# Side-chain replacements in a nanobody against the HicA toxin

The target is HicA, the toxin of a toxin-antitoxin system from Pseudomonadota: MKVRHKSTLHAVFRRPTHGGIVFAEIESLIVALGGEVREGAGSRVAFELNGSRRYLHRPHPGKDAKKYQVEEVREWFIELGVTP

The starting nanobody, numbered sequentially rather than by an antibody scheme: QVQLQESGGGLVQAGGSLRLSCAASGGTSSIQMMAWFRQAPGKAREFAAGIALVLDITDYEDSVKGRFTISRDNAKNTMYLQMNSLKPEDTAVYYCAAGGQYNLNLLRNEDAYDYWGKGTQVTVSS

In silico complex, binder last:
Amino acid sequence: MKVRHKSTLHAVFRRPTHGGIVFAEIESLIVALGGEVREGAGSRVAFELNGSRRYLHRPHPGKDAKKYQVEEVREWFIELGVTP
Amino acid sequence: QVQLQESGGGLVQAGGSLRLSCAASGGTSSIQMMAWFRQAPGKAREFAAGIALVLDITDYEDSVKGRFTISRDNAKNTMYLQMNSLKPEDTAVYYCAAGGQYNLNLLRNEDAYDYWGKGTQVTVSS
Repeated sequence: MKVRHKSTLHAVFRRPTHGGIVFAEIESLIVALGGEVREGAGSRVAFELNGSRRYLHRPHPGKDAKKYQVEEVREWFIELGVTP
Repeated sequence: QVQLQESGGGLVQAGGSLRLSCAASGGTSSIQMMAWFRQAPGKAREFAAGIALVLDITDYEDSVKGRFTISRDNAKNTMYLQMNSLKPEDTAVYYCAAGGQYNLNLLRNEDAYDYWGKGTQVTVSS
């Protein structure tokens, strides 16, 4: 696993919630963990990991995940045992 | 289709050291967690040490903490268990195991591991 993925995971778990995480870096982390990112209609993407699925929207405009999305991913990762 | 081969077991005096190796082959890109379990004569197989590979998170059974170190060589697809300050109670068959899902909640759980080696005997004499 690349140092970048470790950094992204630590950023997802940072408190207070980090507002500058690039959404594509979260996608890359999920793939590195053996998950899948599937395209939906418009900006919608499906994240699949460890037999679980979550739906988010890629940010537009901009590239950064919204804080509530980071919090949703953090909660999901906790459920899946994907913690730093 | 993952295959695991342990090596490095043997007989050692109390206080001595051994290094176990677990070479993985076949479908190894699908492995997300690896662990060493051990089974002493007449006892249930127990978790000894484990590693979640994407983030290199390690965990150890309390009785081996500070004495055993799990590590991995990604280039060789090989996991190691360095066992120092060995005690007679460490005598067991040591099994290498691998699982396809990254989940730290299940790192110690045998059910998370789909692939198992045949085991290597470690005997620690007084």

All structures and outcomes here are predictions rather than measurements, and real binding may differ.

## Round 1: L104Y

The predicted verdict on L104Y is strongly detrimental. The nanobody's L104, in CDR3, makes a backbone-to-backbone hydrogen bond with target G81, and with tyrosine there the complex has no reliable arrangement. Tyrosine could in principle make the same bond, so the trouble presumably lies in accommodating its side chain. The starting design remains the parent sequence.

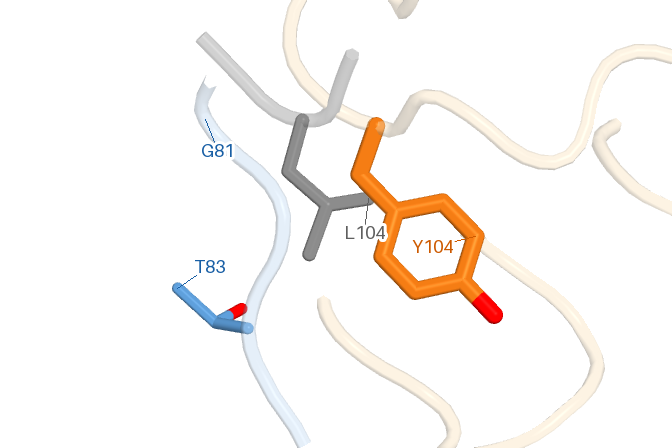
L104Y beside target G81 and T83, with the old side chain in gray, the new one in orange and target residues in blue. These views use one predicted model apiece and draw its polar contacts as dashes; the text counts only contacts that most of the models share.

## Round 2: L53D

As a result of L53D, predicted affinity is lost. L53, in CDR2, has no steady contact with HicA, yet the aspartate variant cannot be placed confidently on the target. The contacts do not explain this, and the replacement is dropped.

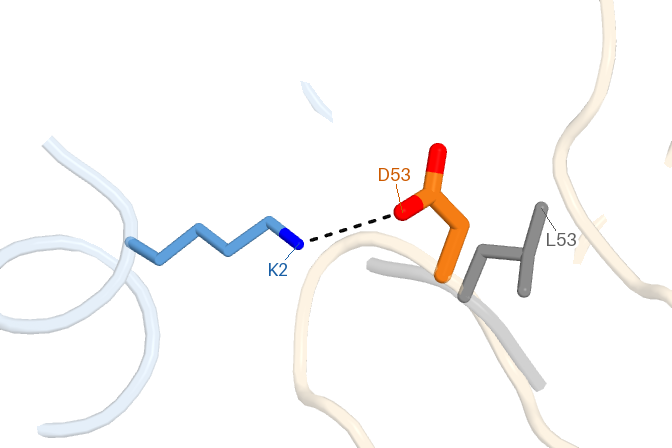
L53D with target K2.

## Round 3: L55T

Set against the parent sequence, L55T is predicted to bind better. The CDR2 leucine rests against target K6 and L9, whereas threonine has a backbone hydrogen bond with K6. Elsewhere, nanobody I57 now meets target P84, and Y102 gains a hydrogen bond to the backbone of target T83. The smaller side chain may let both loops settle more favorably. L55T is carried forward.

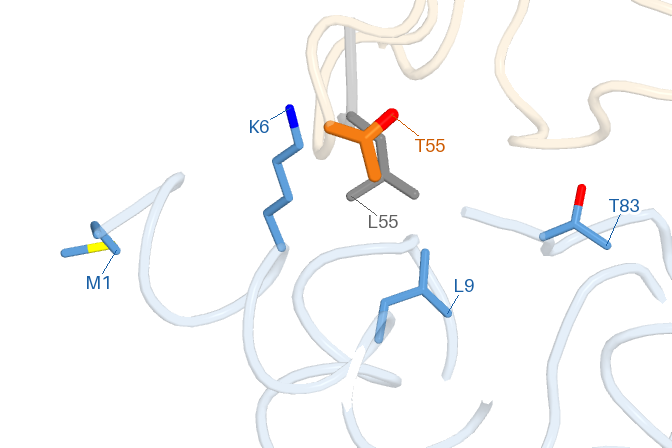
L55T among target M1, K6, L9 and T83.

## Round 4: Q101T

Modeled here is Q101T, and it appears to impair binding. Both residues lie against target N50, so no lost partner accounts for the result. Perhaps the long, flexible glutamine fits this part of CDR3 better than a short, branched threonine. Q101 stays.

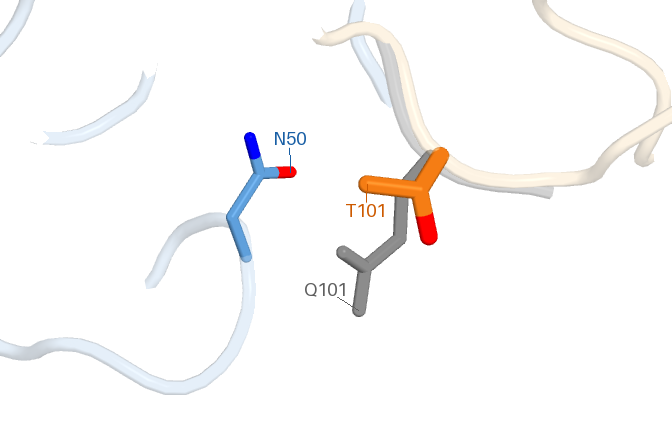
Q101T next to target N50.

## Round 5: L53N+Y102D+L104Y

In terms of predicted binding, L53N+Y102D+L104Y is a large step backward, with no dependable model of the complex. In the parent sequence, L53 only grazes target K2, but Y102 packs against target L33 and V82 and hydrogen bonds with target N50 and T83. Aspartate would bring a charge to that hydrophobic patch. However, L104Y has already fared badly alone, so the blame cannot be assigned. None of the three is kept.

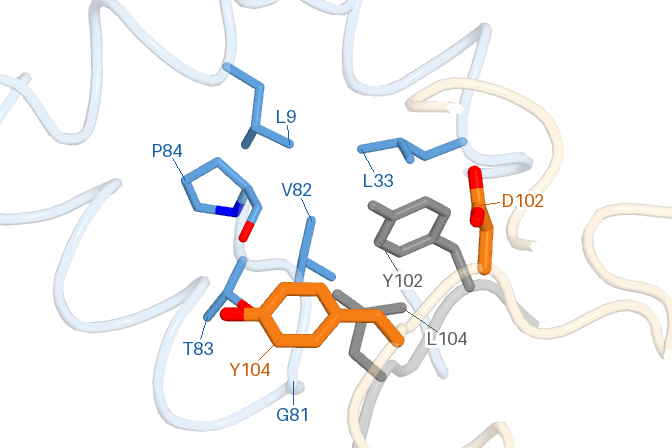
Y102D+L104Y overlaid on the parent pose, with target L9, L33, G81, V82, T83 and P84.

## Round 6: N103K

For N103K, the computed verdict is severely detrimental. N103, in CDR3, hydrogen bonds to the backbone of target L80, while the lysine variant finds no convincing position on HicA. A compact amide probably suits this close backbone contact better than a long, charged chain. N103 is retained.

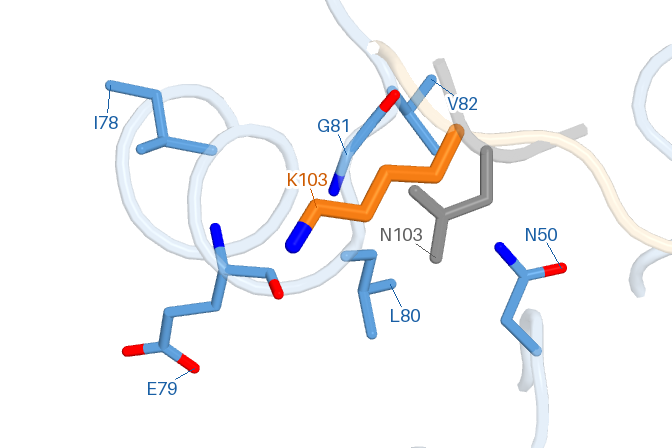
N103K overlaid on the parent pose, with target N50, I78, E79, L80, G81 and V82.

## Round 7: L53D+G99L+E110P

With L53D+G99L+E110P, affinity is expected to rise. Position 53 gives up its faint contact with target K2, and CDR3 positions 99 and 110 have no steady target contact before or after. Removing a glycine and adding a proline both restrict a backbone, so CDR3 may be better preorganized, though neither change is tested alone. All three enter the parent sequence, including L53D, which was unfavorable by itself in the starting design.

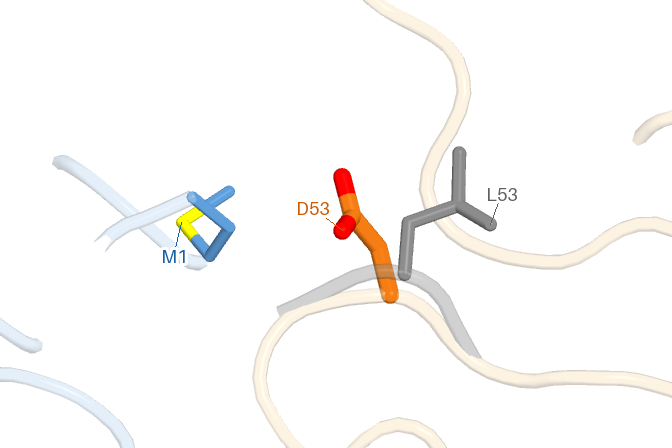
L53D with target M1.

## Round 8: N103S

Compared with the parent sequence, N103S has far worse predicted binding and is discarded. Serine still hydrogen bonds to the backbone of target L80, so the contacts leave the loss unexplained. With both a longer and a shorter residue doing poorly, the particular reach and shape of asparagine seem to matter.

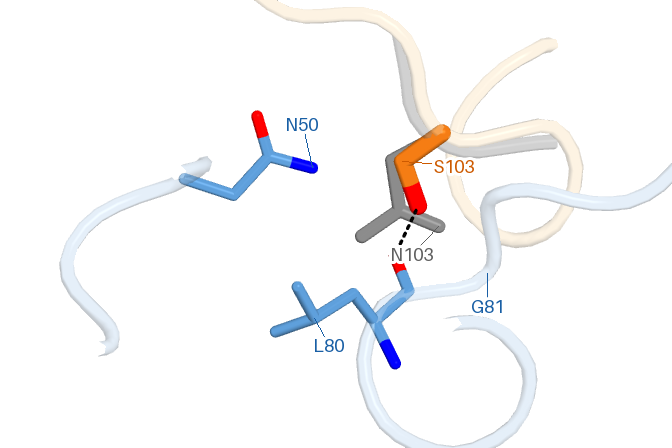
N103S near target N50, L80 and G81.

## Round 9: T55Y+L104D

This model carries T55Y+L104D, and the pair appears to impair binding badly. In the parent sequence, T55 and L104 have backbone hydrogen bonds with target K6 and G81, respectively; the variant has no trustworthy pose. Tyrosine may crowd the target helix bearing K6, or aspartate may be costly to strip of water beside the G81 loop. Neither is adopted.

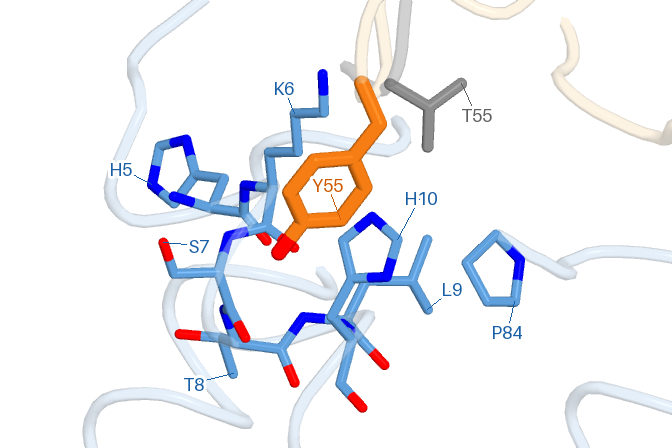
T55Y overlaid on the parent pose, with target H5 through H10 and P84.

## Round 10: L104W

As far as predicted binding goes, L104W is a major setback. Tryptophan keeps the bond with target G81, packs against target T83 and hydrogen bonds to its backbone. CDR2 changes too: D53 gains a backbone hydrogen bond with target K2, and T55 and I57 lean on target K6, but T55 loses its hydrogen bond there. That rearrangement might outweigh the added contacts. The parent sequence is unchanged.

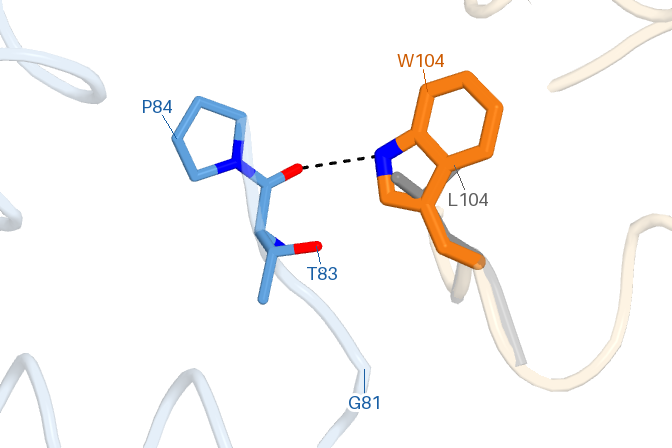
L104W beside target G81, T83 and P84.

## Round 11: Y102N+N103H+L104H

The prediction for Y102N+N103H+L104H comes back heavily detrimental, with the nanobody's placement uncertain. These replacements rewrite the CDR3 stretch that holds target L80 through T83. Losing the tyrosine ring against target L33 and V82 is one plausible cause, and losing the N103 amide is another. The set is rejected.

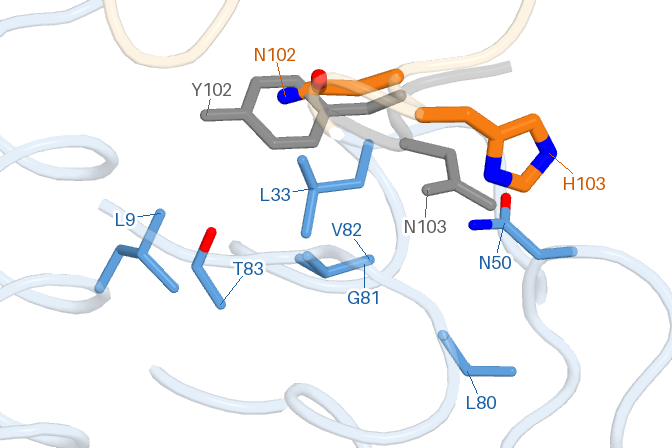
Y102N+N103H overlaid on the parent pose, with target L9, L33, N50, L80, G81, V82 and T83.

## Round 12: V54L+I57S

As a result of V54L+I57S, modeled affinity is gained. In CDR2, V54 contacts target H5, A32 and L33, while leucine keeps only H5. I57 packs against target P84, which serine merely brushes. Thinner contacts do not explain a gain, though a larger residue at one position and a smaller one nearby may seat the loop more comfortably. Both are carried forward.

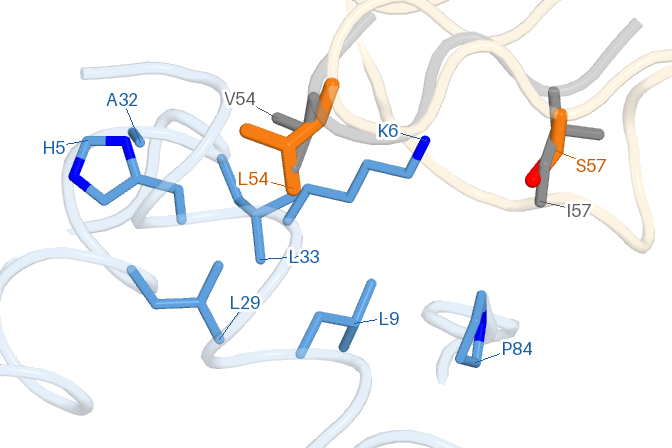
V54L+I57S with target H5, K6, L9, L29, A32, L33 and P84.

## Round 13: D53L+L54D

Judged against the parent sequence, D53L+L54D is predicted to bind far worse, and no clear pose emerges. By now D53 forms a salt bridge with target K2, while L54 sits against target H5. The swap likely takes the acid away from the lysine and points it toward the largely nonpolar surface around target L33. It is not kept.

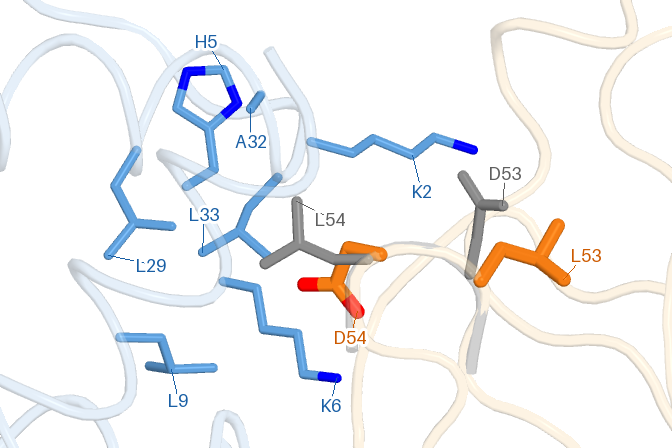
D53L+L54D overlaid on the parent pose, with target K2, H5, K6, L9, L29, A32 and L33.

## Round 14: D53W+L104N

When D53W+L104N is modeled, it appears to weaken binding greatly. W53 hardly reaches target K2, so the salt bridge is gone, and nanobody R72 now lies near that lysine, positive against positive. N104 keeps the bond with target G81 and adds hydrogen bonds to the backbone and side chain of target T83. Poorer electrostatics could be responsible, as could lost hydrophobic bulk at 104. Both replacements are dropped.

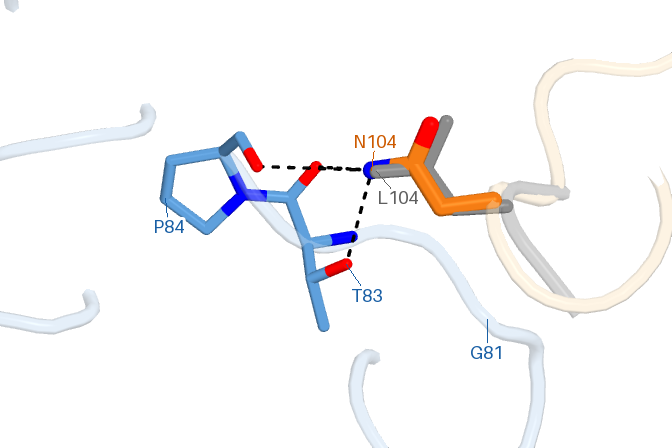
L104N beside target G81, T83 and P84.

## Round 15: D53L+T55L+D111G

In terms of expected binding, D53L+T55L+D111G falls far behind the parent sequence. L53 trades the salt bridge with target K2 for a backbone hydrogen bond. L55 returns to packing against target K6 and L9, giving up threonine's hydrogen bond and its contact with target P84, and L54 comes away from target H5. Position 111 has no steady contact either way. Undoing round 3 probably contributes, and nothing is retained.

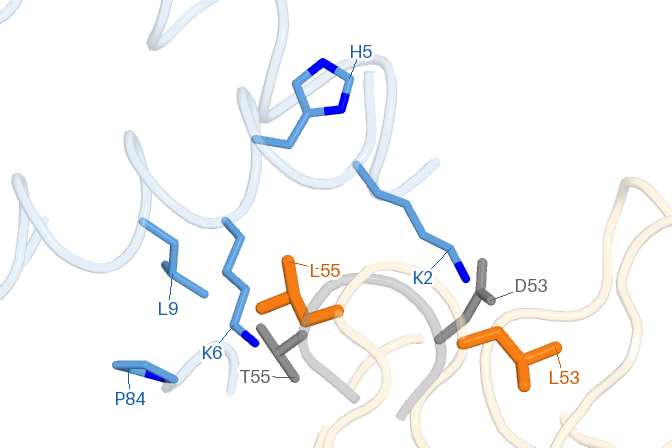
D53L+T55L with target K2, H5, K6, L9 and P84.

## Round 16: N105K

The computed verdict on N105K is inconsequential. N105, in CDR3, only skims target I78 and G81. Lysine hydrogen bonds to the backbones of target I78 and E79 and lies against G81, but the cost of pinning down a flexible, well-solvated side chain may cancel those gains. The parent sequence keeps N105.

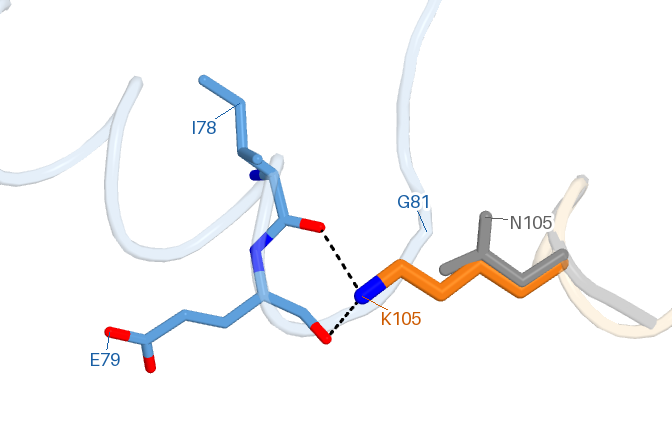
N105K near target I78, E79 and G81.

## Round 17: G100S+L104W

Following G100S+L104W, predicted affinity increases. As in round 10, W104 preserves the bond with target G81 and adds packing and a hydrogen bond at target T83. S100 makes no steady target contact, and D53 loses its salt bridge with target K2.

This time, however, T55 keeps its hydrogen bond with target K6. Serine may shape CDR3 to accommodate the indole, but V54L+I57S has also arrived since round 10, so G100S cannot take sole credit for the reversal. Both replacements join the parent sequence.

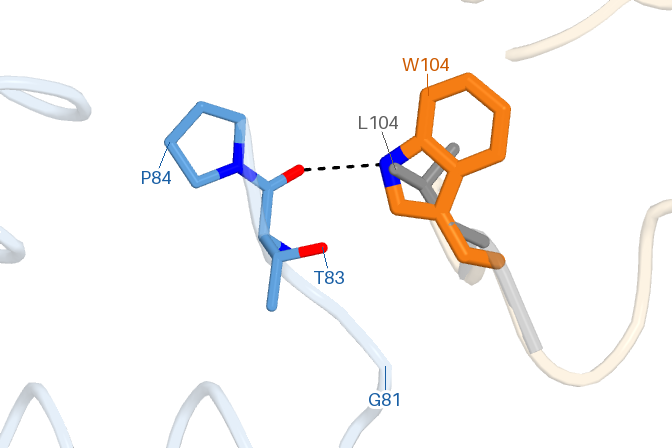
L104W with target G81, T83 and P84.

## Round 18: L54E+D56W+W104Y

Relative to the parent sequence, L54E+D56W+W104Y is computed to bind much worse and lacks a well-defined pose. Glutamate puts a charge where L54 contacts target H5 and L33. Tryptophan cannot reproduce the salt bridge from D56 to target K2, and tyrosine replaces the indole lying against target T83. Any of these could hurt, and none is carried forward.

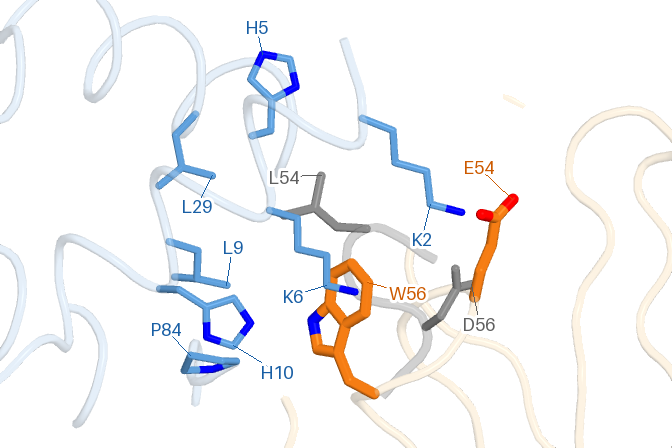
L54E+D56W overlaid on the parent pose, with target K2, H5, K6, L9, H10, L29 and P84.

## Round 19: Y102I

The replacement modeled here is Y102I, and it appears to impair binding severely, leaving no credible arrangement of the complex. Y102 both covers target L33 and V82 and hydrogen bonds to the backbone of target T83. Isoleucine lacks the flat ring, the reach and the hydroxyl, suggesting that hydrophobicity alone is insufficient. Y102 stays.

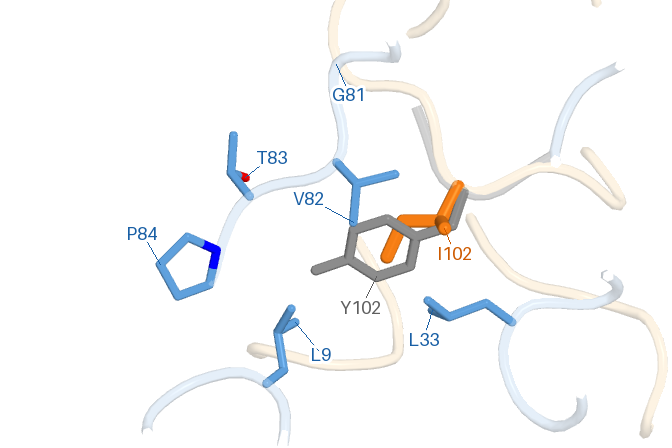
Y102I among target L9, L33, G81, V82, T83 and P84.

## The resulting design

The best design comes from round 17 and carries L53D+V54L+L55T+I57S+G99L+G100S+L104W+E110P. It is predicted to bind far better than the starting nanobody, with a confidently modeled interface.

Its sequence is: QVQLQESGGGLVQAGGSLRLSCAASGGTSSIQMMAWFRQAPGKAREFAAGIADLTDSTDYEDSVKGRFTISRDNAKNTMYLQMNSLKPEDTAVYYCAALSQYNWNLLRNPDAYDYWGKGTQVTVSS

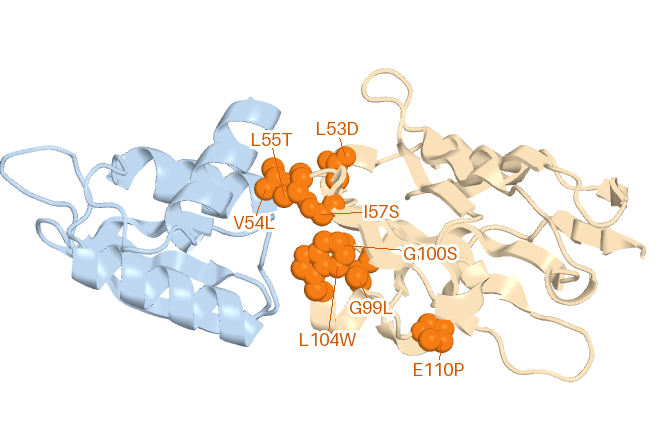
The whole final complex, with HicA in pale blue, the nanobody in pale orange and side chains that differ from the start as orange spheres.

## What HicA wants from a binder

The predictions favor a CDR3 that follows the target backbone from L80 to T83. Y102 supplies an aromatic ring for target L33 and V82 along with hydrogen bonding, N103 offers a compact amide to target L80, and glutamine is preferred over threonine at 101, beside target N50. Position 104 bonds to target G81 through its backbone. Tryptophan there adds contact with target T83, but is favored only in the later background containing L54, S57 and S100.

In CDR2, the favored pattern is a hydrophobic residue at 54 against target H5 and L33, a small threonine at 55 by target K6, and aspartates near target K2, with D56 making the final salt bridge. Q32 in CDR1 adds contacts with target A32 and L33, though it is never varied.

The predictions argue against replacing Y102 or N103. Variants with an acid at 54, a bulky residue at 55, or tyrosine, histidine, aspartate or asparagine at 104 also fare poorly, although most of that evidence comes from combined replacements. Extra contacts alone are a poor guide to predicted affinity, so each replacement is best judged in the sequence that will carry it.